# Ferredoxin-type target and a minibinder: replacements, one step at a time

The target is the 4Fe-4S ferredoxin-type domain-containing protein from Chloroflexota, with this sequence: MTQKTFFIRAEACTGCEICRLTCSLVKEKAVNPSRARIAVERLVMDGLMLPHVCLNCKNPPCRAACRRHAIVKDEATGWVTINRERCNNCALCVAACPYAAIVTAADGEVLLCDVCGGSPACVEMCPTGAIRFAERDKGVAGPTDTAAVDIFKTE

The starting minibinder, the first parent, has this sequence: GLFKYLKEKFYYIAEKYLPILRNYGITSPKEFIIFIFNMVGGESVKFIEDEFILIVKKENGKYIFKLYDDGEIKLVIESKSLSEAIDKFLKELQ

Backbone model:
Amino acid sequence: MTQKTFFIRAEACTGCEICRLTCSLVKEKAVNPSRARIAVERLVMDGLMLPHVCLNCKNPPCRAACRRHAIVKDEATGWVTINRERCNNCALCVAACPYAAIVTAADGEVLLCDVCGGSPACVEMCPTGAIRFAERDKGVAGPTDTAAVDIFKTE
Amino acid sequence: GLFKYLKEKFYYIAEKYLPILRNYGITSPKEFIIFIFNMVGGESVKFIEDEFILIVKKENGKYIFKLYDDGEIKLVIESKSLSEAIDKFLKELQ
């Protein structure tokens, strides 16, 4: 079976940021969006809002950049996670992500979406369907390793 | 005073999110607290801004609000009713 990943429809995003609030509540049981593993960027020239979340790349640039070998891709699920025992929070992975999906918290901790164990709360709470989680081969917007998130294709 | 400062911190948190939550019918600080607390399952949640931390939890049939600033407890409220605990909390901040 094809692995699941996030698909972003920027044209459907209203910029409400419920996804950020939800993420911090689910991951931290706290209203603290600075620790959310998702962000919303305003694309002023396009009049769009773009959610940034880890797209679980087939060949993750963040993993290639990690000198501690702390970033792991599960071959069965395709999910990209951080081994906290190996991670030293150097943030090389943040700079390597072409989607700006990896977060450095105020205390310097590097934060990465863990897909909520397969049922992403940000997807469930998104009122417009701008954030979806589906199998790569189901005819939804193309996979993230071969198809641009809207920011790369809207021109 | 101290409670004026704590009021400003809490309302800064609430005012950041109330415009977002308006579309879900949440328009007051009280409704905000109820919504957030229930969204995480009604057991425990934190509201965090810098060194301000409000912990709202249900424990042994009671609702407990503990307000921390810079690691020190500044206010503790208990009630058998979440609504009453919120009212007491907001009153203390006035």
């Amino acid at each position: 079976m094809t692995q699941k990943t996030f698909f972003i429809r920027a044209e459907a995003c209203t910029g409400c940021e419920i996804c950020r609030l939800t993420c911090s509540l689910v991951k931290e049981k706290a209203v603290n969006p600075s620790r959310a593993r998702i962000a919303v960027e305003r694309l002023v020239m396009d009049g769009l809002m773009l959610p940034h979340v880890c797209l679980n790349c087939k060949n993750p640039p963040c993993r290639a950049a990690c000198r501690r070998h702390a970033i792991v891709k599960d071959e069965a699920t395709g999910w990209v996670t951080i081994n906290r025992e190996r991670c030293n929070n150097c943030a090389l992975c943040v700079a390597a992500c072409p989607y700006a999906a990896i977060v450095t918290a105020a205390d310097g901790e590097v934060l990465l979406c863990d897909v909520c164990g397969g049922s992403p709360a940000c997807v469930e709470m998104c009122p417009t369907g701008a954030i979806r989680f589906a199998e790569r081969d189901k005819g939804v917007a193309g996979p993230t390793d071969t198809a641009a998130v809207d920011i790369f294709k809207t021109e | 005073g101290l409670f004026k400062y704590l009021k400003e911190k809490f309302y800064y948190i609430a005012e950041k999110y109330l415009p977002i939550l308006r579309n879900y019918g949440i328009t007051s600080p009280k409704e905000f607290i109820i919504f957030i607390f229930n969204m995480v399952g009604g057991e425990s949640v934190k509201f965090i801004e810098d060194e301000f931390i409000l912990i709202v939890k249900k424990e042994n049939g009671k609702y407990i609000f503990k307000l921390y600033d810079d690691g020190e407890i500044k206010l503790v409220i208990e009630s058998k009713s979440l609504s009453e605990a919120i009212d007491k909390f907001l009153k203390e901040l006035q």

Every structure and binding effect described here is a computed prediction, and none has been measured.

## Step 1: Ile36Leu

Problem: Ile36 sits in the binder's second helix. Explain what Ile36Leu does to the predicted binding of the binder.

Solution: It is predicted to impair binding, so Ile36 stays in the parent. Ile36 packs against the target's Leu21, Leu25 and Val31. Leu36 keeps the two leucines but loses Val31. The two side chains are equal in size and equally nonpolar, so the likely cause is the change in shape, which leaves Val31 less well covered.

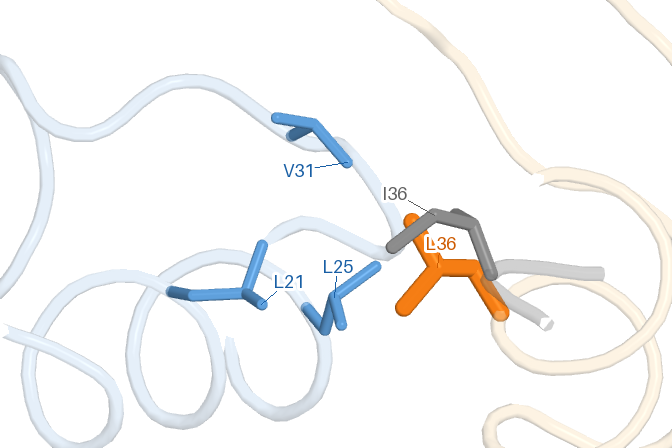
Close-up of Ile36Leu with target residues Leu21, Leu25 and Val31 in blue, the old side chain in gray and the new one in orange. Throughout, dashed lines are the polar contacts of just the one model drawn; only those that persist from model to model count as bonds in the text.

## Step 2: Tyr24Asn

Problem: Tyr24 is near the end of the binder's first helix. Does Tyr24Asn reduce predicted binding to the target?

Solution: Yes, the model expects a large reduction, and Tyr24 is kept. In the parent, Tyr24 makes only light contact with the target's Met125 and Pro127. With Asn24, the model gives no placement that can be trusted, so the new contacts are unknown. Asparagine is smaller, polar and not aromatic, which probably suits these nonpolar neighbors less well. Still, such light contacts don't fully account for so large a drop.

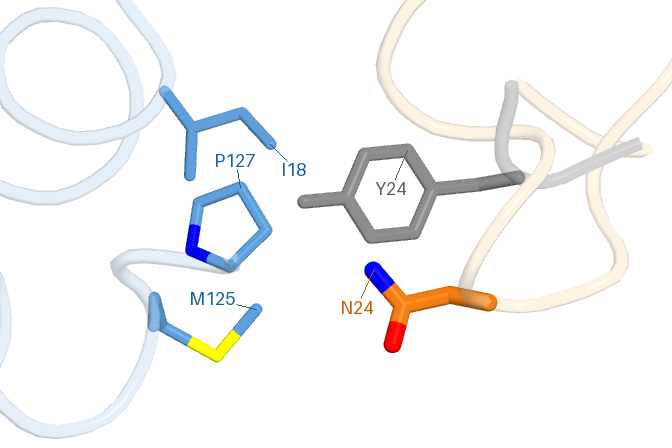
Close-up of Tyr24Asn with target residues Ile18, Met125 and Pro127.

## Step 3: Ile13Leu

Problem: Ile13 lies early in the binder's first helix. Is Ile13Leu bad news for predicted binding?

Solution: No, it's neutral news: predicted binding stays about the same, and the parent keeps Ile13. Ile13 only grazes the target's Val31, and Leu13 does the same. One nonpolar side chain gives way to another of equal size at a spot with little contact, which probably explains why so little changes.

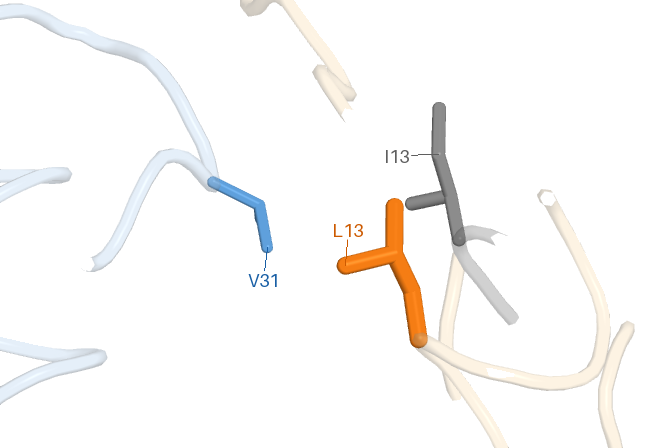
Close-up of Ile13Leu with target residue Val31.

## Step 4: Leu21Arg

Problem: Leu21 of the binder is in the first helix, and should not be confused with the target's own Leu21. Is Leu21Arg an upgrade?

Solution: No, it is a predicted downgrade, and the parent is unchanged. The binder's Leu21 lightly touches the target's Ile18. No reliable position is predicted for Arg21, so its contacts can't be described. A likely reason for the loss is that arginine brings a positive charge to a place where leucine meets a nonpolar residue.

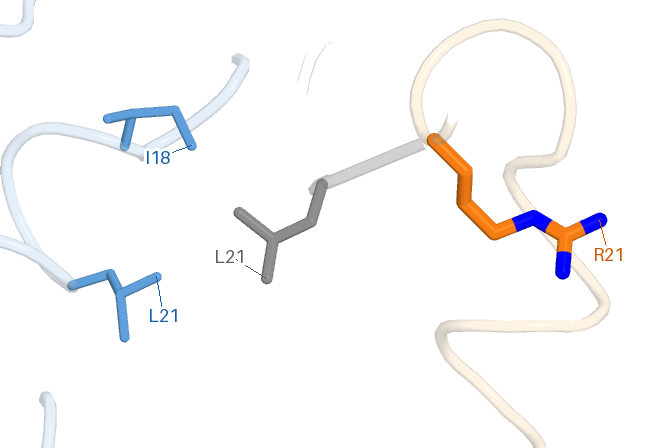
Close-up of Leu21Arg, with the variant laid onto the earlier design's pose, and target residues Ile18 and Leu21.

## Step 5: Leu21Met

Problem: The same binder position now receives a nonpolar side chain. Should Leu21Met go into the affinity-maturation round?

Solution: No; it is predicted to undermine binding, and Leu21 remains. This is a result the contacts don't explain. The parent's Leu21 only brushes the target's Ile18, while Met21 packs against it more fully, yet the prediction is worse. A closer contact at one residue need not mean a better interface overall.

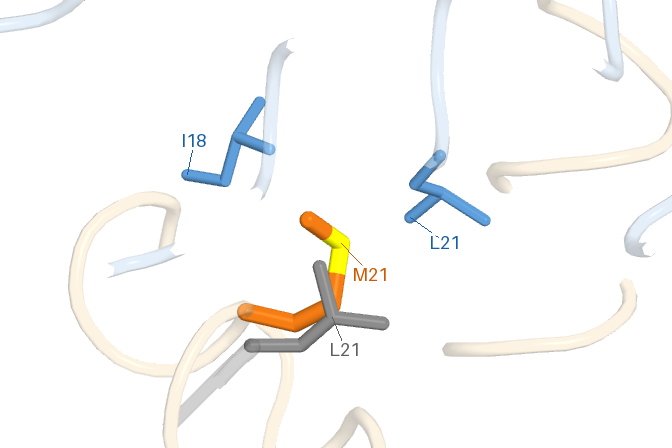
Close-up of Leu21Met with target residues Ile18 and Leu21.

## Step 6: Ile48Met

Problem: Ile48 is in the binder's first strand. Explain what Ile48Met does to predicted binding.

Solution: It is expected to impair binding, so the parent keeps Ile48. The backbone of Ile48 hydrogen-bonds to the backbone of the target's Val31, while the residue also packs against the target's Asn32. For Met48 the predicted placement is too uncertain to say whether either contact survives. Methionine is longer than isoleucine, and that extra length may be hard to fit beside Asn32.

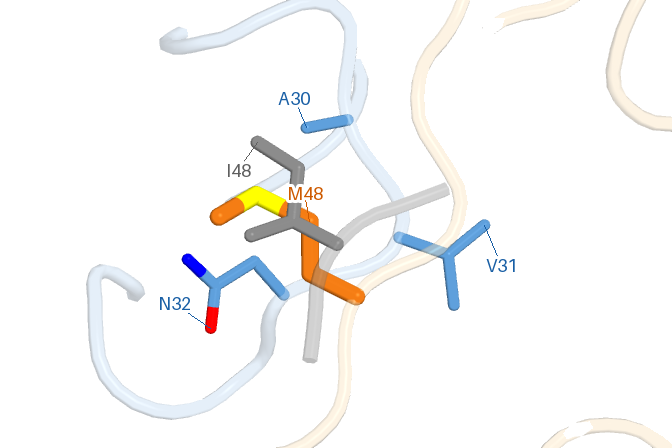
Close-up of Ile48Met with target residues Ala30, Val31 and Asn32.

## Step 7: Tyr17Asn

Problem: Tyr17 sits in the middle of the binder's first helix. Does Tyr17Asn reduce predicted binding to the target?

Solution: Yes, by a large margin according to the model, and Tyr17 stays. Tyr17 packs against the target's Leu21 and Val31, both nonpolar. The position of Asn17 can't be predicted with confidence. Asparagine lacks the broad aromatic ring, so it probably can't cover the two residues as tyrosine does.

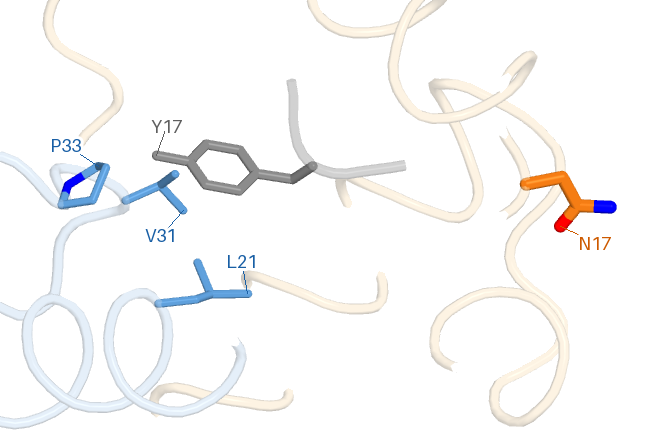
Close-up of Tyr17Asn, with the variant laid onto the earlier design's pose, and target residues Leu21, Val31 and Pro33.

## Step 8: Ile36Phe

Problem: Position 36 in the second helix comes up again, this time with an aromatic side chain. Is Ile36Phe bad news?

Solution: Yes, predicted binding suffers, and Ile36 is retained. Ile36 touches the target's Leu21, Leu25 and Val31, whereas Phe36 has no dependable predicted placement. Phenylalanine is just as nonpolar but bulkier, so crowding is a reasonable inference.

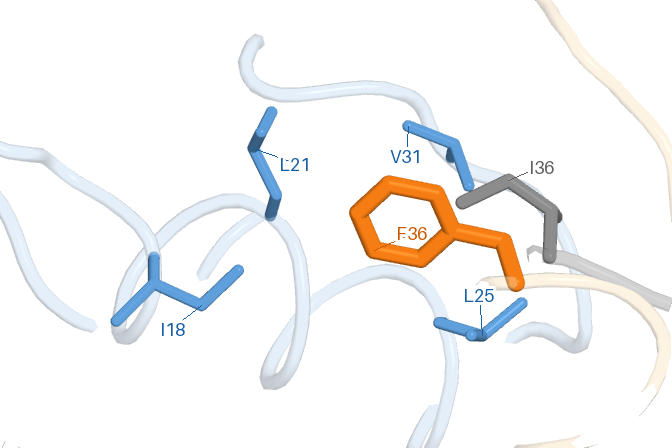
Close-up of Ile36Phe with target residues Ile18, Leu21, Leu25 and Val31.

## Step 9: Ile48Val

Problem: Back in the first strand, Ile48 is exchanged for a slightly smaller relative. Is Ile48Val an upgrade?

Solution: Yes, a predicted upgrade, and Val48 is carried forward in the new parent. The listed contacts are the same before and after: the backbone hydrogen bond with the target's Val31 and the packing against Asn32. They therefore don't explain the gain. Valine is one carbon smaller than isoleucine, so an easier fit is possible, in keeping with the poorer prediction for the longer methionine.

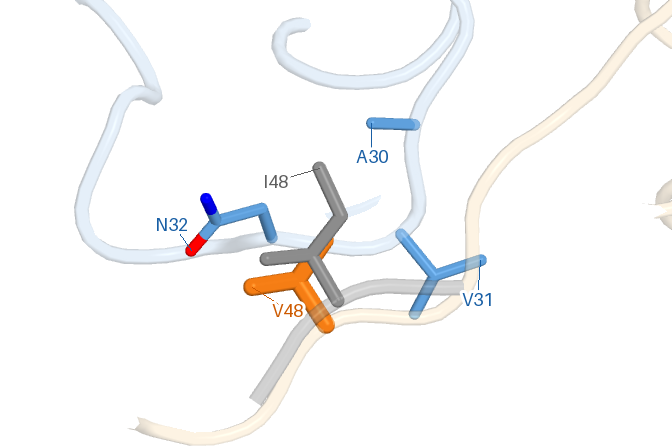
Close-up of Ile48Val with target residues Ala30, Val31 and Asn32.

## Step 10: Val40Gln

Problem: Val40 lies toward the end of the binder's second helix. Should Val40Gln go into the affinity-maturation round?

Solution: No; it is predicted to undermine binding severely, and Val40 stays. Val40 packs against the target's Leu25 and Lys29. Where Gln40 would sit is unclear from the model. Glutamine is polar and longer, and probably a poorer partner for Leu25 than valine is.

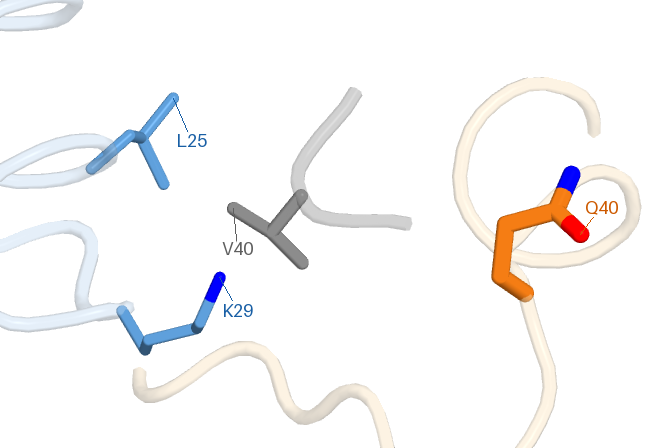
Close-up of Val40Gln, with the variant laid onto the earlier design's pose, and target residues Leu25 and Lys29.

## Step 11: Ile20Gly

Problem: Ile20, in the first helix, loses its whole side chain in this replacement. Explain what Ile20Gly does to predicted binding.

Solution: It is predicted to enhance binding greatly, and Gly20 joins Val48 in the parent. That may surprise, because Ile20 packs against the target's Cys16 and Ile18, and Gly20 only skims them. The binder's Met39 also loses its packing on the target's Leu25. In exchange, the binder's Leu21 now packs on the target's Ile18 and Leu21. Removing the bulk at position 20 may let its neighbor settle closer, though this exchange of contacts alone hardly accounts for so large a gain.

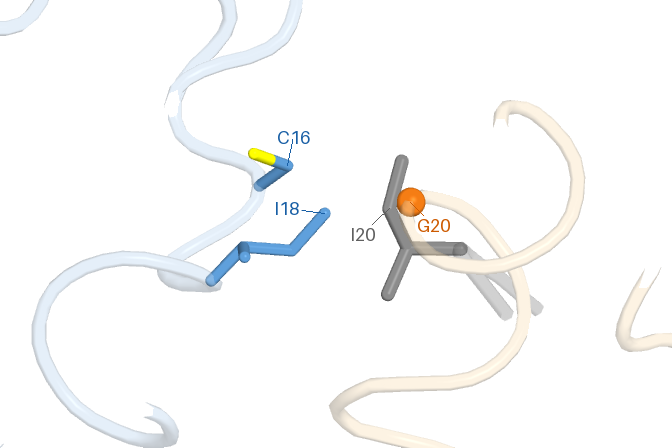
Close-up of Ile20Gly with target residues Cys16 and Ile18.

## Step 12: Ile36Ala

Problem: Position 36 now receives a much smaller nonpolar side chain. Does Ile36Ala reduce predicted binding?

Solution: No, it is predicted to increase it, and Ala36 is carried forward with Gly20 and Val48. Ile36 reaches the target's Leu21, Leu25 and Val31, while Ala36 keeps only Leu25. Nearby binder residues make up for this: Phe32 packs on the target's Leu21 and Val31, and Phe35 on its Met125. The smaller side chain probably leaves room for these two aromatic rings.

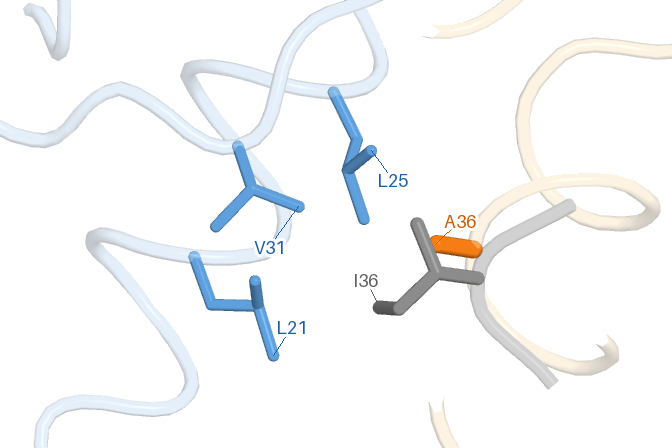
Close-up of Ile36Ala with target residues Leu21, Leu25 and Val31.

## Step 13: Ala36Trp

Problem: The new Ala36 is exchanged for the largest of the standard side chains. Is Ala36Trp bad news for predicted binding?

Solution: Yes, binding is predicted to suffer badly, and Ala36 stays. Trp36 itself touches more of the target, packing on Leu21, Thr22, Leu25 and Val31 where Ala36 has only Leu25. Tyr24 of the binder also gains Ile18 and Pro127. But the whole binder shifts: Tyr17 and Phe32 lose Val31, and the binder's Leu21 loses the target's Leu21. The likely inference is that tryptophan's bulk disturbs the contacts around it.

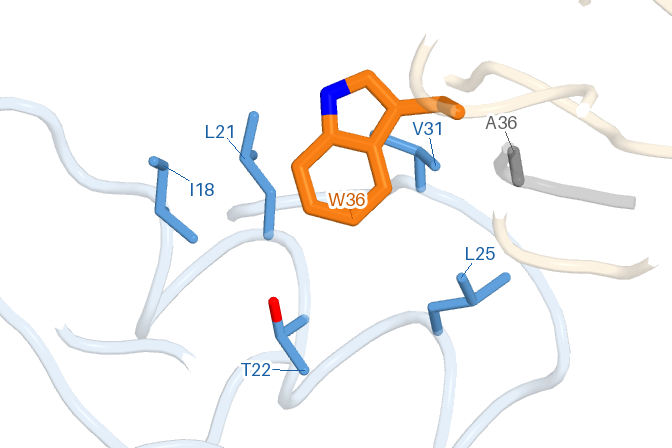
Close-up of Ala36Trp with target residues Ile18, Leu21, Thr22, Leu25 and Val31.

## Step 14: Ala36Asp

Problem: Aspartate is small, but it carries a negative charge. Is Ala36Asp an upgrade?

Solution: No, it is a steep downgrade in the prediction, and Ala36 is kept. Ala36 packs on the target's Leu25, and the model can't place Asp36 with any assurance. Since aspartate is far smaller than tryptophan, bulk is a less likely culprit here than a charge set among nonpolar residues.

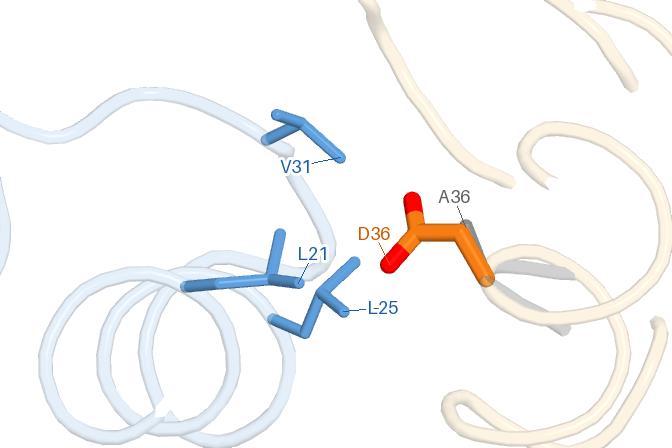
Close-up of Ala36Asp, with the variant laid onto the earlier design's pose, and target residues Leu21, Leu25 and Val31.

## Step 15: Leu21Val

Problem: In the current parent, the binder's Leu21 sits beside Gly20. Should Leu21Val go into the affinity-maturation round?

Solution: No; it is predicted to weaken binding, and Leu21 remains. Leu21 packs on the target's Ile18 and Leu21, but Val21 touches both only lightly. Tyr24 gains contact with Ile18, while the binder's Lys16 ends up near the target's Arg20, two positive charges close together. The shorter valine probably doesn't fill the space that leucine does.

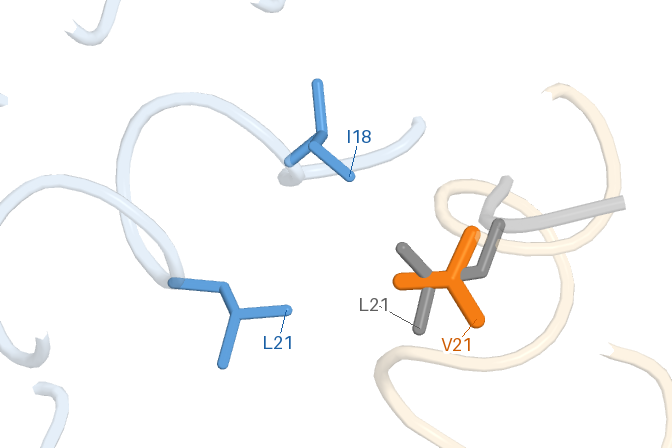
Close-up of Leu21Val with target residues Ile18 and Leu21.

## Step 16: Asn23Lys

Problem: Asn23 is in the first helix, one residue before Tyr24. Explain what Asn23Lys does to predicted binding.

Solution: It leaves predicted binding about the same, so the parent keeps Asn23. Asn23 packs on the target's Pro127. Lys23 does too, and its side chain adds a hydrogen bond to that residue's backbone. Tyr24 also gains Pro127, and Tyr17 gains Glu17 and Ile18 but loses Val31. The gains and the loss may roughly cancel.

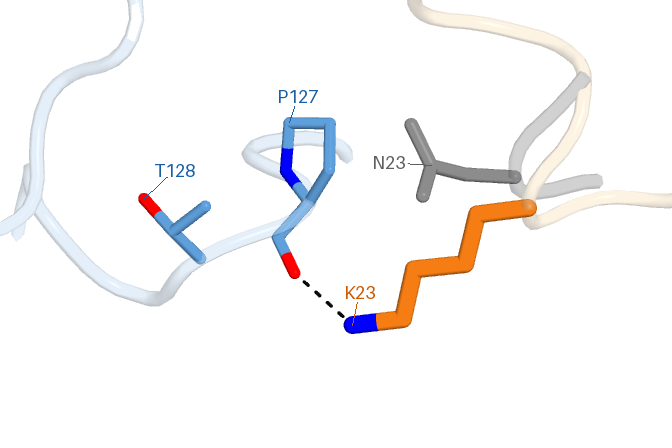
Close-up of Asn23Lys with target residues Pro127 and Thr128.

## The resulting design

The best design overall is the last parent, which carries Ile48Val, Ile20Gly and Ile36Ala. Its predicted binding is far better than that of the starting design. Its sequence is: GLFKYLKEKFYYIAEKYLPGLRNYGITSPKEFIIFAFNMVGGESVKFVEDEFILIVKKENGKYIFKLYDDGEIKLVIESKSLSEAIDKFLKELQ

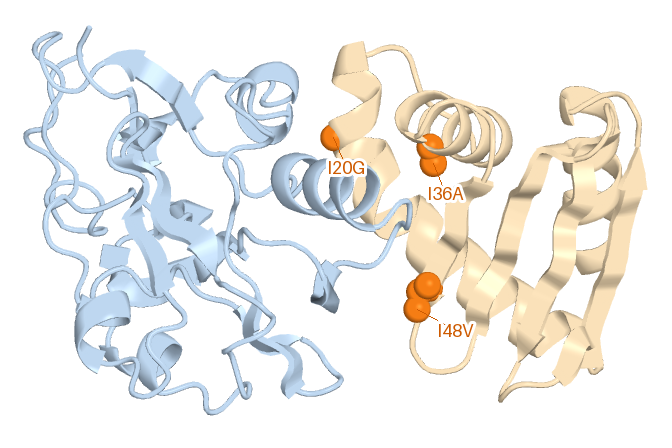
The whole final complex, with the target in pale blue, the binder in pale orange and the side chains that differ from the start as orange spheres.

## What this target wants from a binder

Problem: Which positions carry the interface, what does each need, and what is best avoided?

Solution: The predictions favor a mostly nonpolar surface on the binder's two helices, set against the target's Ile18, Leu21, Leu25, Val31 and Met125. In the first helix they favor tyrosine at 17 and 24 over asparagine, the only alternative tried at either. They favor leucine at 21 over arginine, methionine and valine, so being nonpolar isn't enough there. Glycine is preferred to isoleucine at 20, for reasons only partly clear.

In the second helix, position 36 favors a small, nonpolar side chain. Alanine does best, while leucine, phenylalanine, tryptophan and aspartate all fare worse than the parent of their step, though not all in the same parent. Phe32 and Phe35 appear to use the room alanine leaves. Position 40 favors valine over glutamine beside Leu25.

The first strand runs along the target's loop, where the backbones of Lys46 and Val48 hydrogen-bond to the target's Lys29 and Val31. Valine is preferred at 48, ahead of isoleucine, with methionine behind both. Lys46, Phe47, Phe32, Phe35 and Met39 also touch the target but were never varied, so their importance is untested.

Positions 13 and 23 look tolerant of the one replacement tried at each. What the predictions advise against is charge or polarity facing the nonpolar patch, and bulk at 36. They also warn against counting contacts alone: Ala36Trp and Leu21Met both gain contact at the replaced residue and are still predicted to bind less well.